# Nanobody swaps against a bacterial CoA-binding domain-containing protein

The target is a bacterial CoA-binding domain-containing protein.

Target sequence: MKTAVLGASQKPERFSNKAVKRLKMHGHEVIPVHPLHHEIEGLPVVHSLEELPGDIHTLSVYVGPRHIGGEIDGIVKLKPQRVIMNPGTESRELKEALDAHEIPWIEACTLVMLDAGDF

Starting nanobody, numbered sequentially rather than by an antibody scheme: EVQVVESGGGLVQPGGSLRLSCAASGFTFSGARVTVGWYRQAPGNQHERVAIIYGNSMTIYPDSVKGRFTISRDNAKNTGYLQMNSLKSEDTAVYYCATYKIYGPTYLSTYWGQGTQVTVSS

This is the structural model for those sequences.
Amino acid sequence: MKTAVLGASQKPERFSNKAVKRLKMHGHEVIPVHPLHHEIEGLPVVHSLEELPGDIHTLSVYVGPRHIGGEIDGIVKLKPQRVIMNPGTESRELKEALDAHEIPWIEACTLVMLDAGDF
Amino acid sequence: EVQVVESGGGLVQPGGSLRLSCAASGFTFSGARVTVGWYRQAPGNQHERVAIIYGNSMTIYPDSVKGRFTISRDNAKNTGYLQMNSLKSEDTAVYYCATYKIYGPTYLSTYWGQGTQVTVSS
């Protein structure tokens, strides 16, 4: 599935980096999204949600609730088939916007879903 | 010390029901940071997952138990549950709870209980 990782990290110990690696390993098309980097785990980085193709299936969120507010309009315009809010990224503002636009969301760890075969 | 302890197993007739509990201590159930899974193993077989719950809402079951088993959790009690209805002899196994706990942005631990026996005898 085509998957964007919002807030992907270059740091190998971070779950957002491990998610990029694990998504690749499981055969998914992965697009890391981060404003400052050019490459993460050998993949070209997209610097904003507006630069993503319109056919993103899953948006995996690694951006905290303090910073997600500026991304909400972009997420709604992207209209992925689902949004995964990873631990520590839960946001009532985001949930309310996704509900209002009928975009499904779940609160789950992307790595656990991949390892368990439930992604 | 972190512990996970299963309870609620026993002997039951076909068509009966049991409710298994998975009590965690040493950490708290906190939304998406905790995932609870139930697994079973019959003699001579490999482990089979029979239910998983991601955070508070997303549940997944294999076809063999779908419609008969329900996983849930009570975060205030740090306890997961498996409600097993319409039990069959094929459900006889040792049932194990696994909890997957995320600590911060870098660390995941998996905790298993010692298992509880479920026997469905005709």

Every structure and effect described here comes from a computed model of the interface, not from measurement.

## 1. p.Pro105Arg

The starting nanobody is the first template, the running best against which a candidate is judged. Its Pro105, in CDR3, rests against target Arg14 and shares a backbone hydrogen bond with target Phe15. If we make p.Pro105Arg, do we lose affinity?

Prediction: Yes, predicted affinity falls sharply, and the swap is dropped. No reliable pose emerges, but repulsion from target Arg14 is a plausible cause.

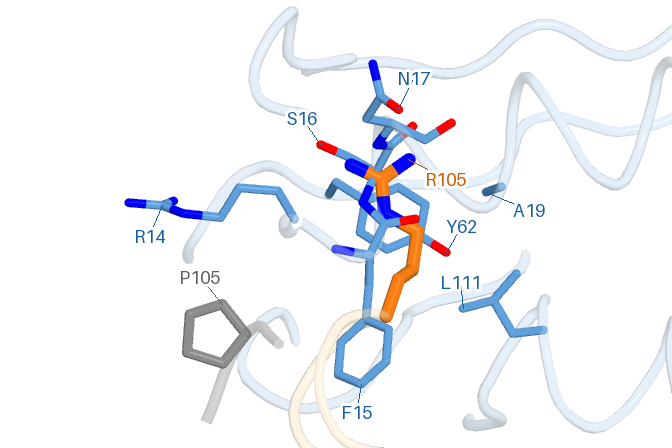
The p.Pro105Arg variant is overlaid on the template's pose near target Arg14 and Phe15, with the old side chain gray, the new one orange and target residues blue. These views use one predicted model apiece and draw its polar contacts as dashes; a bond that most other predictions lack is treated as absent in the text.

## 2. p.Met58Tyr

Binder Met58, in CDR2, lies against target Ile106 and Met113. Judge the p.Met58Tyr candidate: does binding drop?

Prediction: No, modelled binding climbs, and this becomes the template. Tyr58 packs against target Ile106, where a rigid ring may suit the hydrophobic surface better than flexible methionine.

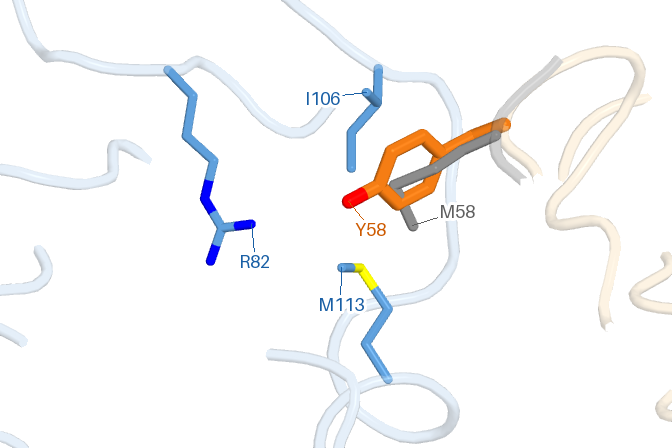
The p.Met58Tyr swap is shown with target Arg82, Ile106 and Met113.

## 3. p.Ala32Ile, p.Ile52Ala and p.Thr106His

Binder Ala32 (CDR1) contacts target Pro87, Glu107 and Ala108. Binder Ile52 (CDR2) grazes target Asp118, and binder Thr106 (CDR3) meets target Glu13 and Arg14. Would these three swaps be worth keeping?

Prediction: No, computed binding declines steeply, with no dependable pose. Crowding at position 32 is possible, but no swap can be blamed alone.

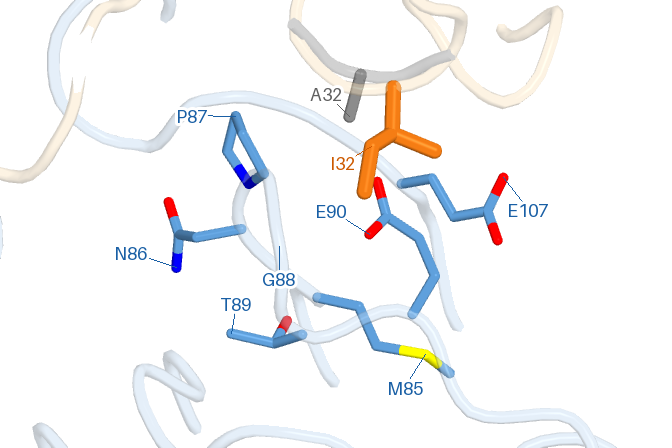
The p.Ala32Ile swap is overlaid on the template's pose near target Pro87, Glu90 and Glu107.

## 4. p.Ile52Pro

Binder Ile52 only brushes target Asp118. Is the p.Ile52Pro candidate worse at binding than the template?

Prediction: Yes, it is predicted to be far worse and cannot be placed with confidence. So slight a contact hardly explains this; proline may distort the strand leading into CDR2.

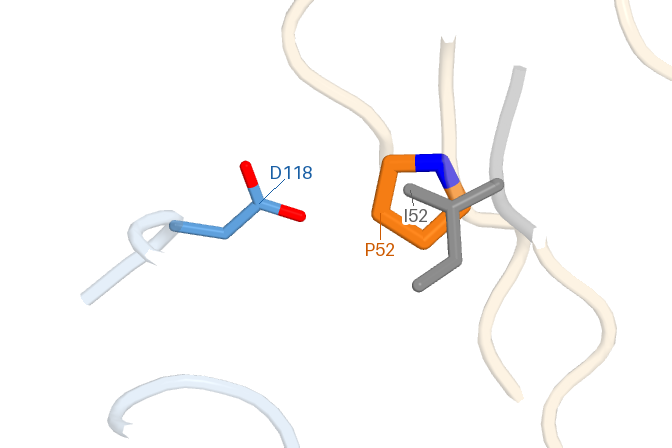
The p.Ile52Pro swap appears beside target Asp118.

## 5. p.Tyr100Arg and p.Tyr107Trp

In CDR3, binder Tyr100 leans on target Val112, and binder Tyr107 skims target Phe15. If we introduce both swaps, should the binder improve?

Prediction: No, expect a large decline, and the pose is uncertain. A charge against hydrophobic target Val112 could be costly, though the tryptophan may contribute.

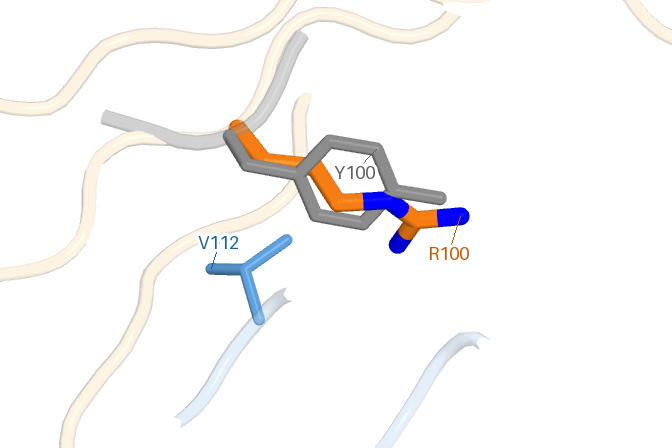
The p.Tyr100Arg swap is overlaid on the template's pose beside target Val112.

## 6. p.Gly55Arg

Binder Gly55, in CDR2, just reaches target Glu107. If we make p.Gly55Arg, do we lose affinity?

Prediction: Yes, expected affinity falls heavily, with no trustworthy pose. Despite the nearby negative charge, the loop may need glycine's small size or backbone freedom.

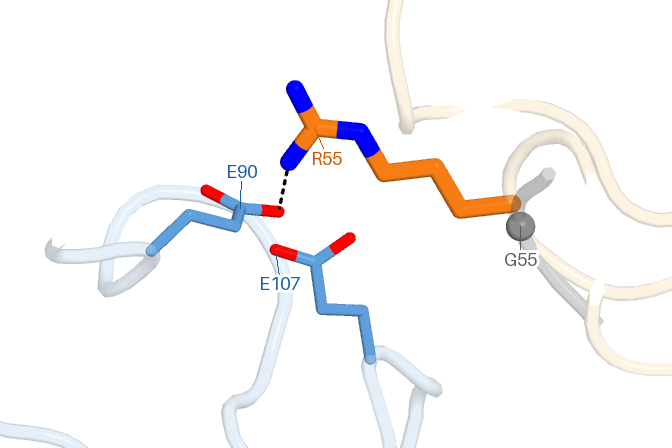
The p.Gly55Arg swap is shown with target Glu90 and Glu107.

## 7. p.Gly104Ser and p.Pro105Asp

Binder Gly104, in CDR3, grazes target Phe15, while binder Pro105 contacts target Arg14 and the Phe15 backbone. Judge the double swap: does binding drop?

Prediction: No, predicted binding climbs, and both swaps enter the template. Asp105 keeps proline's contacts and adds a salt bridge to target Arg14. Ser104 remains peripheral, and binder Leu108 loses its packing against target Val112. The charge pair probably helps, though neither swap is tested alone.

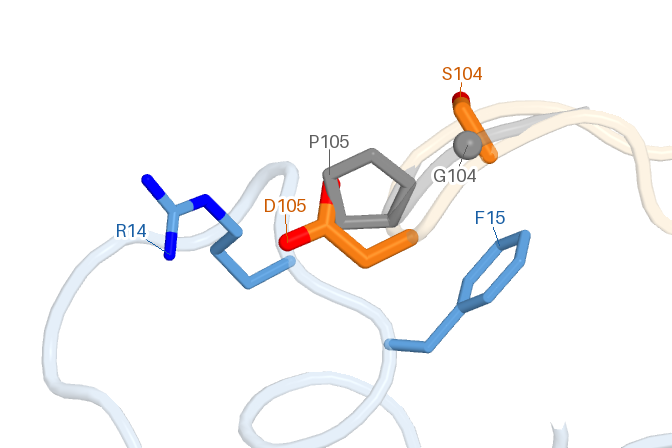
The p.Pro105Asp and p.Gly104Ser swaps appear with target Arg14 and Phe15.

## 8. p.Ile102Val

Binder Ile102, in CDR3, nestles against target Phe15, Pro87 and Cys109. Would p.Ile102Val be worth keeping?

Prediction: Yes, modelled binding improves, and the swap is kept. Val102 touches the same residues, so contacts do not explain the gain; the shorter side chain may fit more easily.

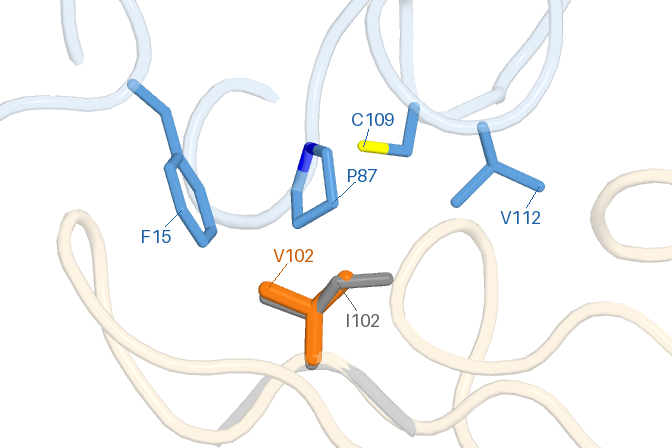
The p.Ile102Val swap is shown among target Phe15, Pro87, Cys109 and Val112.

## 9. p.Arg33Ser

Binder Arg33, in CDR1, rests on target Pro87. Is the p.Arg33Ser candidate worse at binding than the template?

Prediction: No, it is computed to be better and becomes the template. Ser33 only skims target Pro87 and Glu90, but binder Gly55 gains a backbone hydrogen bond with target Glu107. Removing bulk may let the neighbouring loops settle.

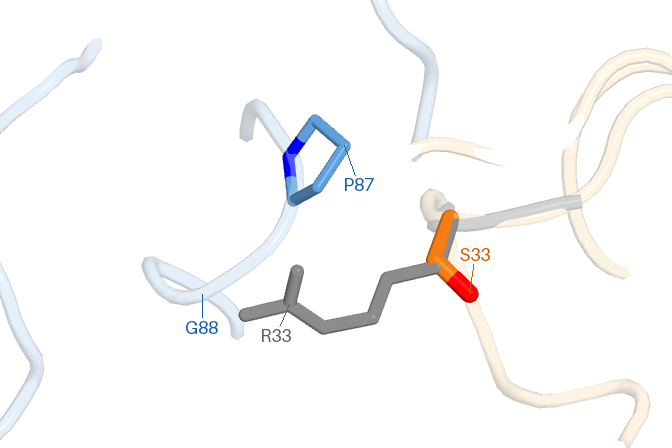
The p.Arg33Ser swap appears beside target Pro87 and Gly88.

## 10. p.Ala32Gly, p.Tyr100Ile and p.Thr106Asn

Binder Ala32 contacts target Pro87, Glu107 and Ala108, and its backbone now hydrogen-bonds to target Glu90. Binder Tyr100 meets target Val112, and binder Thr106 meets target Glu13 and Arg14. With all three swaps, should the binder improve?

Prediction: Yes, improvement is expected, and all three carry forward. Ile100 still packs against target Val112, while Gly32 and Asn106 make only glancing contacts and binder Gly55 loses its backbone bond. These contacts do not account for the gain, and no single swap can take credit.

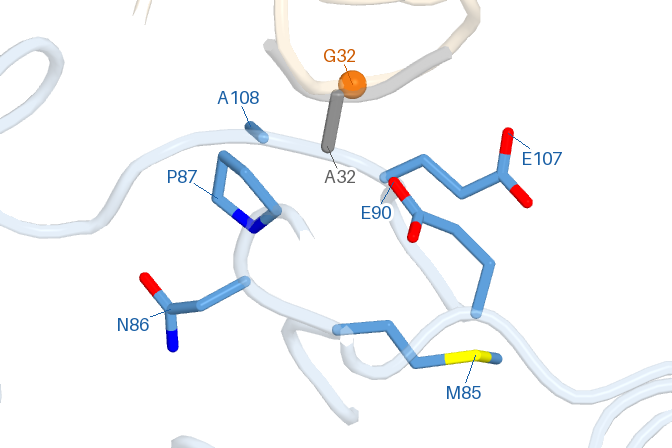
The p.Ala32Gly swap is shown with target Pro87, Glu90, Glu107 and Ala108.

## 11. p.Tyr107Phe

Binder Tyr107 lightly touches target Phe15. If we make p.Tyr107Phe, do we lose affinity?

Prediction: No, predicted affinity is about the same, and the template stays. Phe107 makes the same faint contact, suggesting that the hydroxyl matters little.

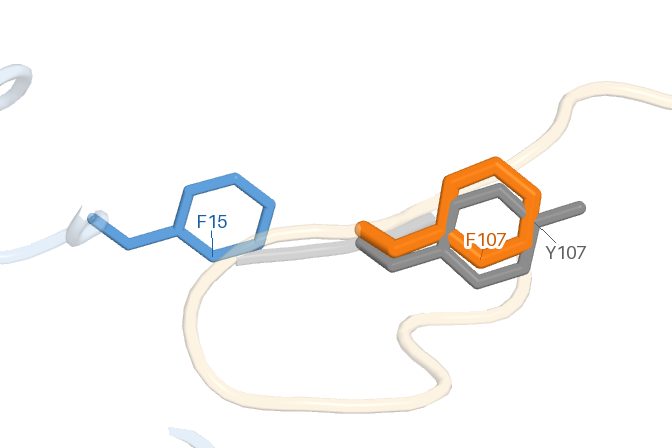
The p.Tyr107Phe swap appears beside target Phe15.

## 12. p.Asn106Lys

Binder Asn106 brushes target Glu13, Arg14 and Phe15. Judge the p.Asn106Lys candidate: does binding drop?

Prediction: No, modelled binding holds steady, and the template keeps asparagine. Lys106 lies against target Glu13 but also near positive target Arg14, so attraction and repulsion may cancel.

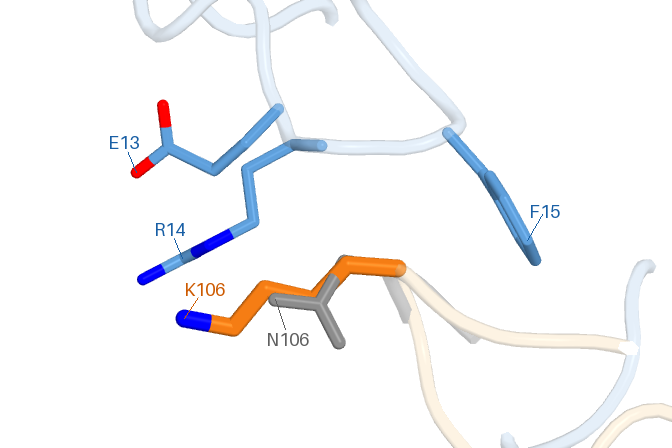
The p.Asn106Lys swap is shown with target Glu13, Arg14 and Phe15.

## 13. p.Ile52Val, p.Val102Thr and p.Asp105Tyr

Binder Ile52 grazes target Asp118, and binder Val102 contacts target Phe15, Pro87 and Cys109. Binder Asp105 pairs with target Arg14 and bonds to the Phe15 backbone. Would these swaps be worth adopting?

Prediction: No, computed binding declines greatly. Val52 remains marginal, Thr102 loses target Cys109, and Tyr105 holds no stable contact. The lost salt bridge and a polar group in a hydrophobic patch may both contribute.

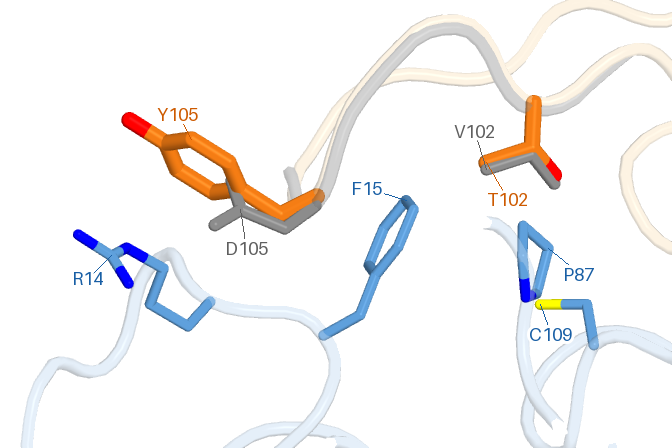
The p.Val102Thr and p.Asp105Tyr swaps appear with target Arg14, Phe15, Pro87 and Cys109.

## 14. p.Thr35Arg

Binder Thr35, in CDR1, sits against Val112 on a target helix. Is the p.Thr35Arg candidate worse at binding than the template?

Prediction: Yes, it is predicted to be much worse. Arg35 forms a salt bridge with target Asp118, but the pose shifts and binder Tyr54 loses its packing against target Val112. Arginine seems too long for this site.

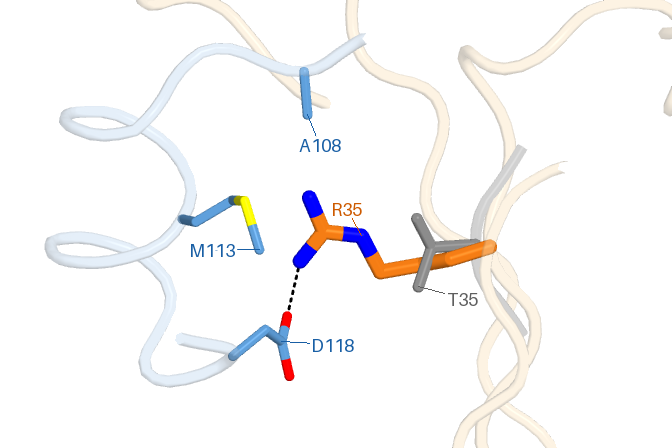
The p.Thr35Arg swap is shown near target Ala108, Met113 and Asp118, with the template overlaid on the candidate's pose.

## 15. p.Thr35Trp

Binder Thr35 still rests on target Val112. If we introduce p.Thr35Trp, should the binder improve?

Prediction: No, expect a steep decline, with no reliable pose. Together with the arginine result, this suggests little room for bulk, charged or aromatic.

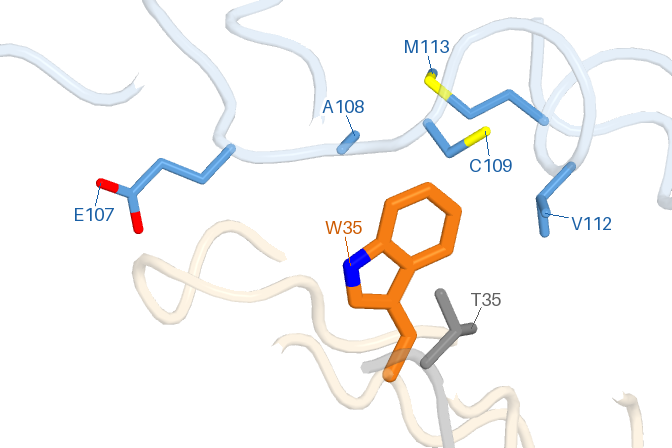
The p.Thr35Trp swap appears near target Ala108, Cys109, Val112 and Met113.

## 16. p.Gly32Asn, p.Asp105Tyr and p.Tyr107His

Binder Gly32 skims the target around Pro87, Glu90 and Glu107. Binder Asp105 pairs with target Arg14, and binder Tyr107 grazes target Phe15. If we make all three swaps, do we lose affinity?

Prediction: Yes, expected affinity falls. Asn32 adds packing and hydrogen-bonds to target Glu90 and the backbone of target Met85 and Asn86, while His107 stays peripheral. Tyr105 retains the packing and backbone bond at its position but not the salt bridge, a loss that may outweigh the additions.

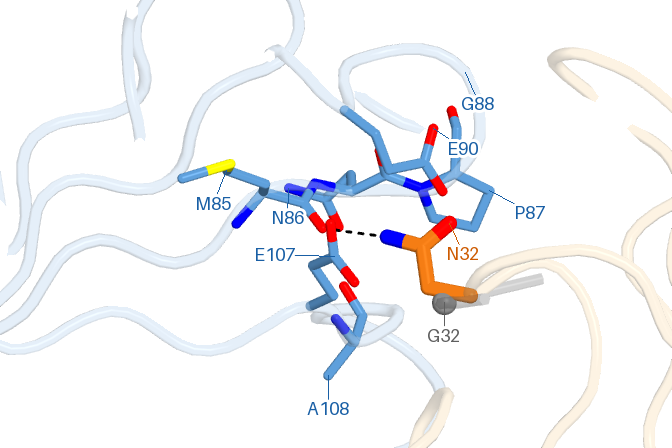
The p.Gly32Asn swap is shown with target Met85, Asn86, Pro87, Glu90 and Glu107.

## 17. p.Gly32Leu, p.Asp105Val and p.Leu108Glu

Binder Gly32 lies near target Pro87 and Glu90, binder Asp105 bridges to target Arg14, and binder Leu108 (CDR3) leans on target Phe15. Judge the triple swap: does binding drop?

Prediction: Yes, modelled binding drops sharply, leaving no dependable pose. Crowding, the missing salt bridge and a charge beside target Phe15 are all possible causes.

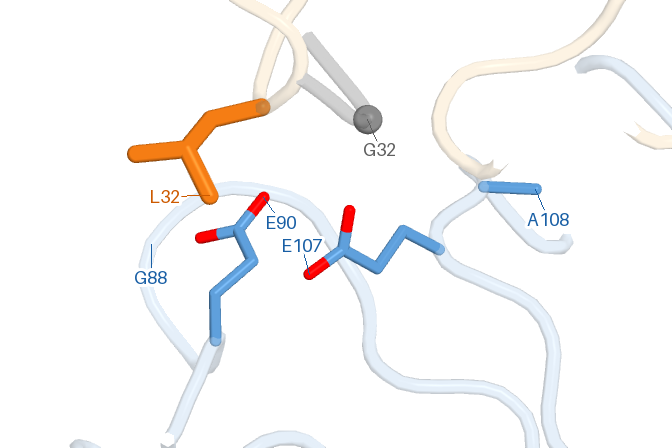
The p.Gly32Leu swap is overlaid on the template's pose near target Gly88, Glu90, Glu107 and Ala108.

## 18. p.Gly55Arg

Binder Gly55 still brushes target Glu107, but the template now has smaller residues at positions 32 and 33. Would p.Gly55Arg be worth keeping here?

Prediction: No, predicted binding again declines severely. Arg55 forms salt bridges with target Glu90 and Glu107, so its contacts do not explain the loss. A need for glycine in this loop would fit both results.

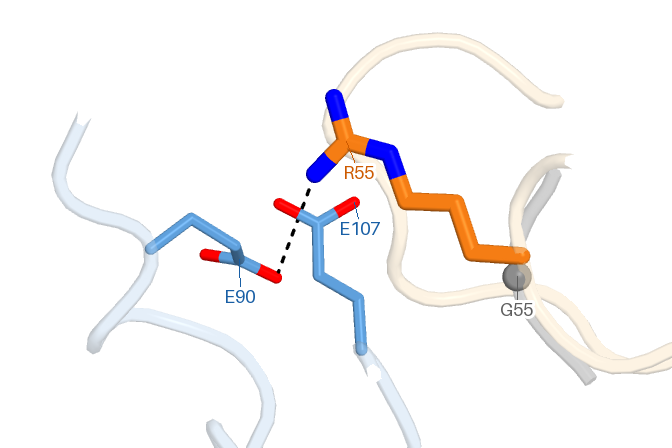
The p.Gly55Arg swap appears with target Glu90 and Glu107.

## What this target wants from a binder

Candidate 10 is the best overall, predicted to bind far better than the start and modelled with a confident interface. It carries p.Ala32Gly, p.Arg33Ser, p.Met58Tyr, p.Tyr100Ile, p.Ile102Val, p.Gly104Ser, p.Pro105Asp and p.Thr106Asn.

Final sequence: EVQVVESGGGLVQPGGSLRLSCAASGFTFSGGSVTVGWYRQAPGNQHERVAIIYGNSYTIYPDSVKGRFTISRDNAKNTGYLQMNSLKSEDTAVYYCATIKVYSDNYLSTYWGQGTQVTVSS

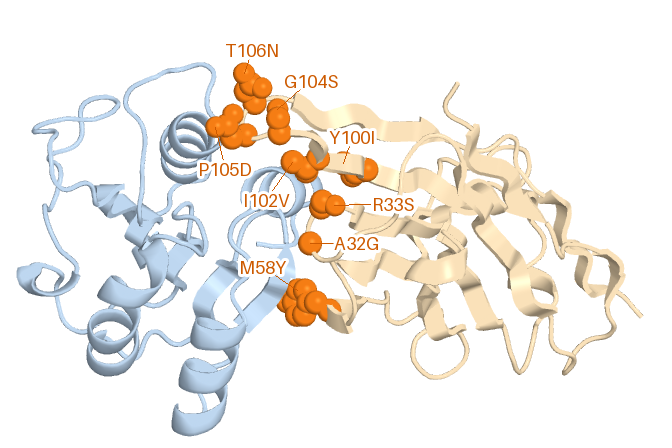
The final complex shows the target in pale blue and the binder in pale orange, with side chains that differ from the start as orange spheres.

The predictions favor compact, uncharged side chains against the target's hydrophobic surface. Binder Thr35 and Ile100 meet target Val112, binder Val102 fits against target Phe15, Pro87 and Cys109, and binder Leu108 also covers target Phe15. Aromatic rings suit CDR2: binder Tyr54 spans target Ala108, Val112 and Met113, while binder Tyr58 reaches target Ile106 and Met113 in the final model.

Around this surface, the favored design pairs binder Asp105 with target Arg14 and keeps the backbone bond to target Phe15. Target Asp118 receives a salt bridge from binder framework Arg49, a hydrogen bond from binder Tyr54 and packing from binder Ile60, although none of these three is varied.

Elsewhere in the binder, the predictions favor small residues at 32 and 33 and glycine at 55, and they tolerate Lys106 or Phe107. They disfavor bulk at 35, proline at 52 and arginine at 55 or 105. Charges at 100 and 108 also look unfavorable, though only combined swaps test them. A new salt bridge appears to help only where its side chain also fits.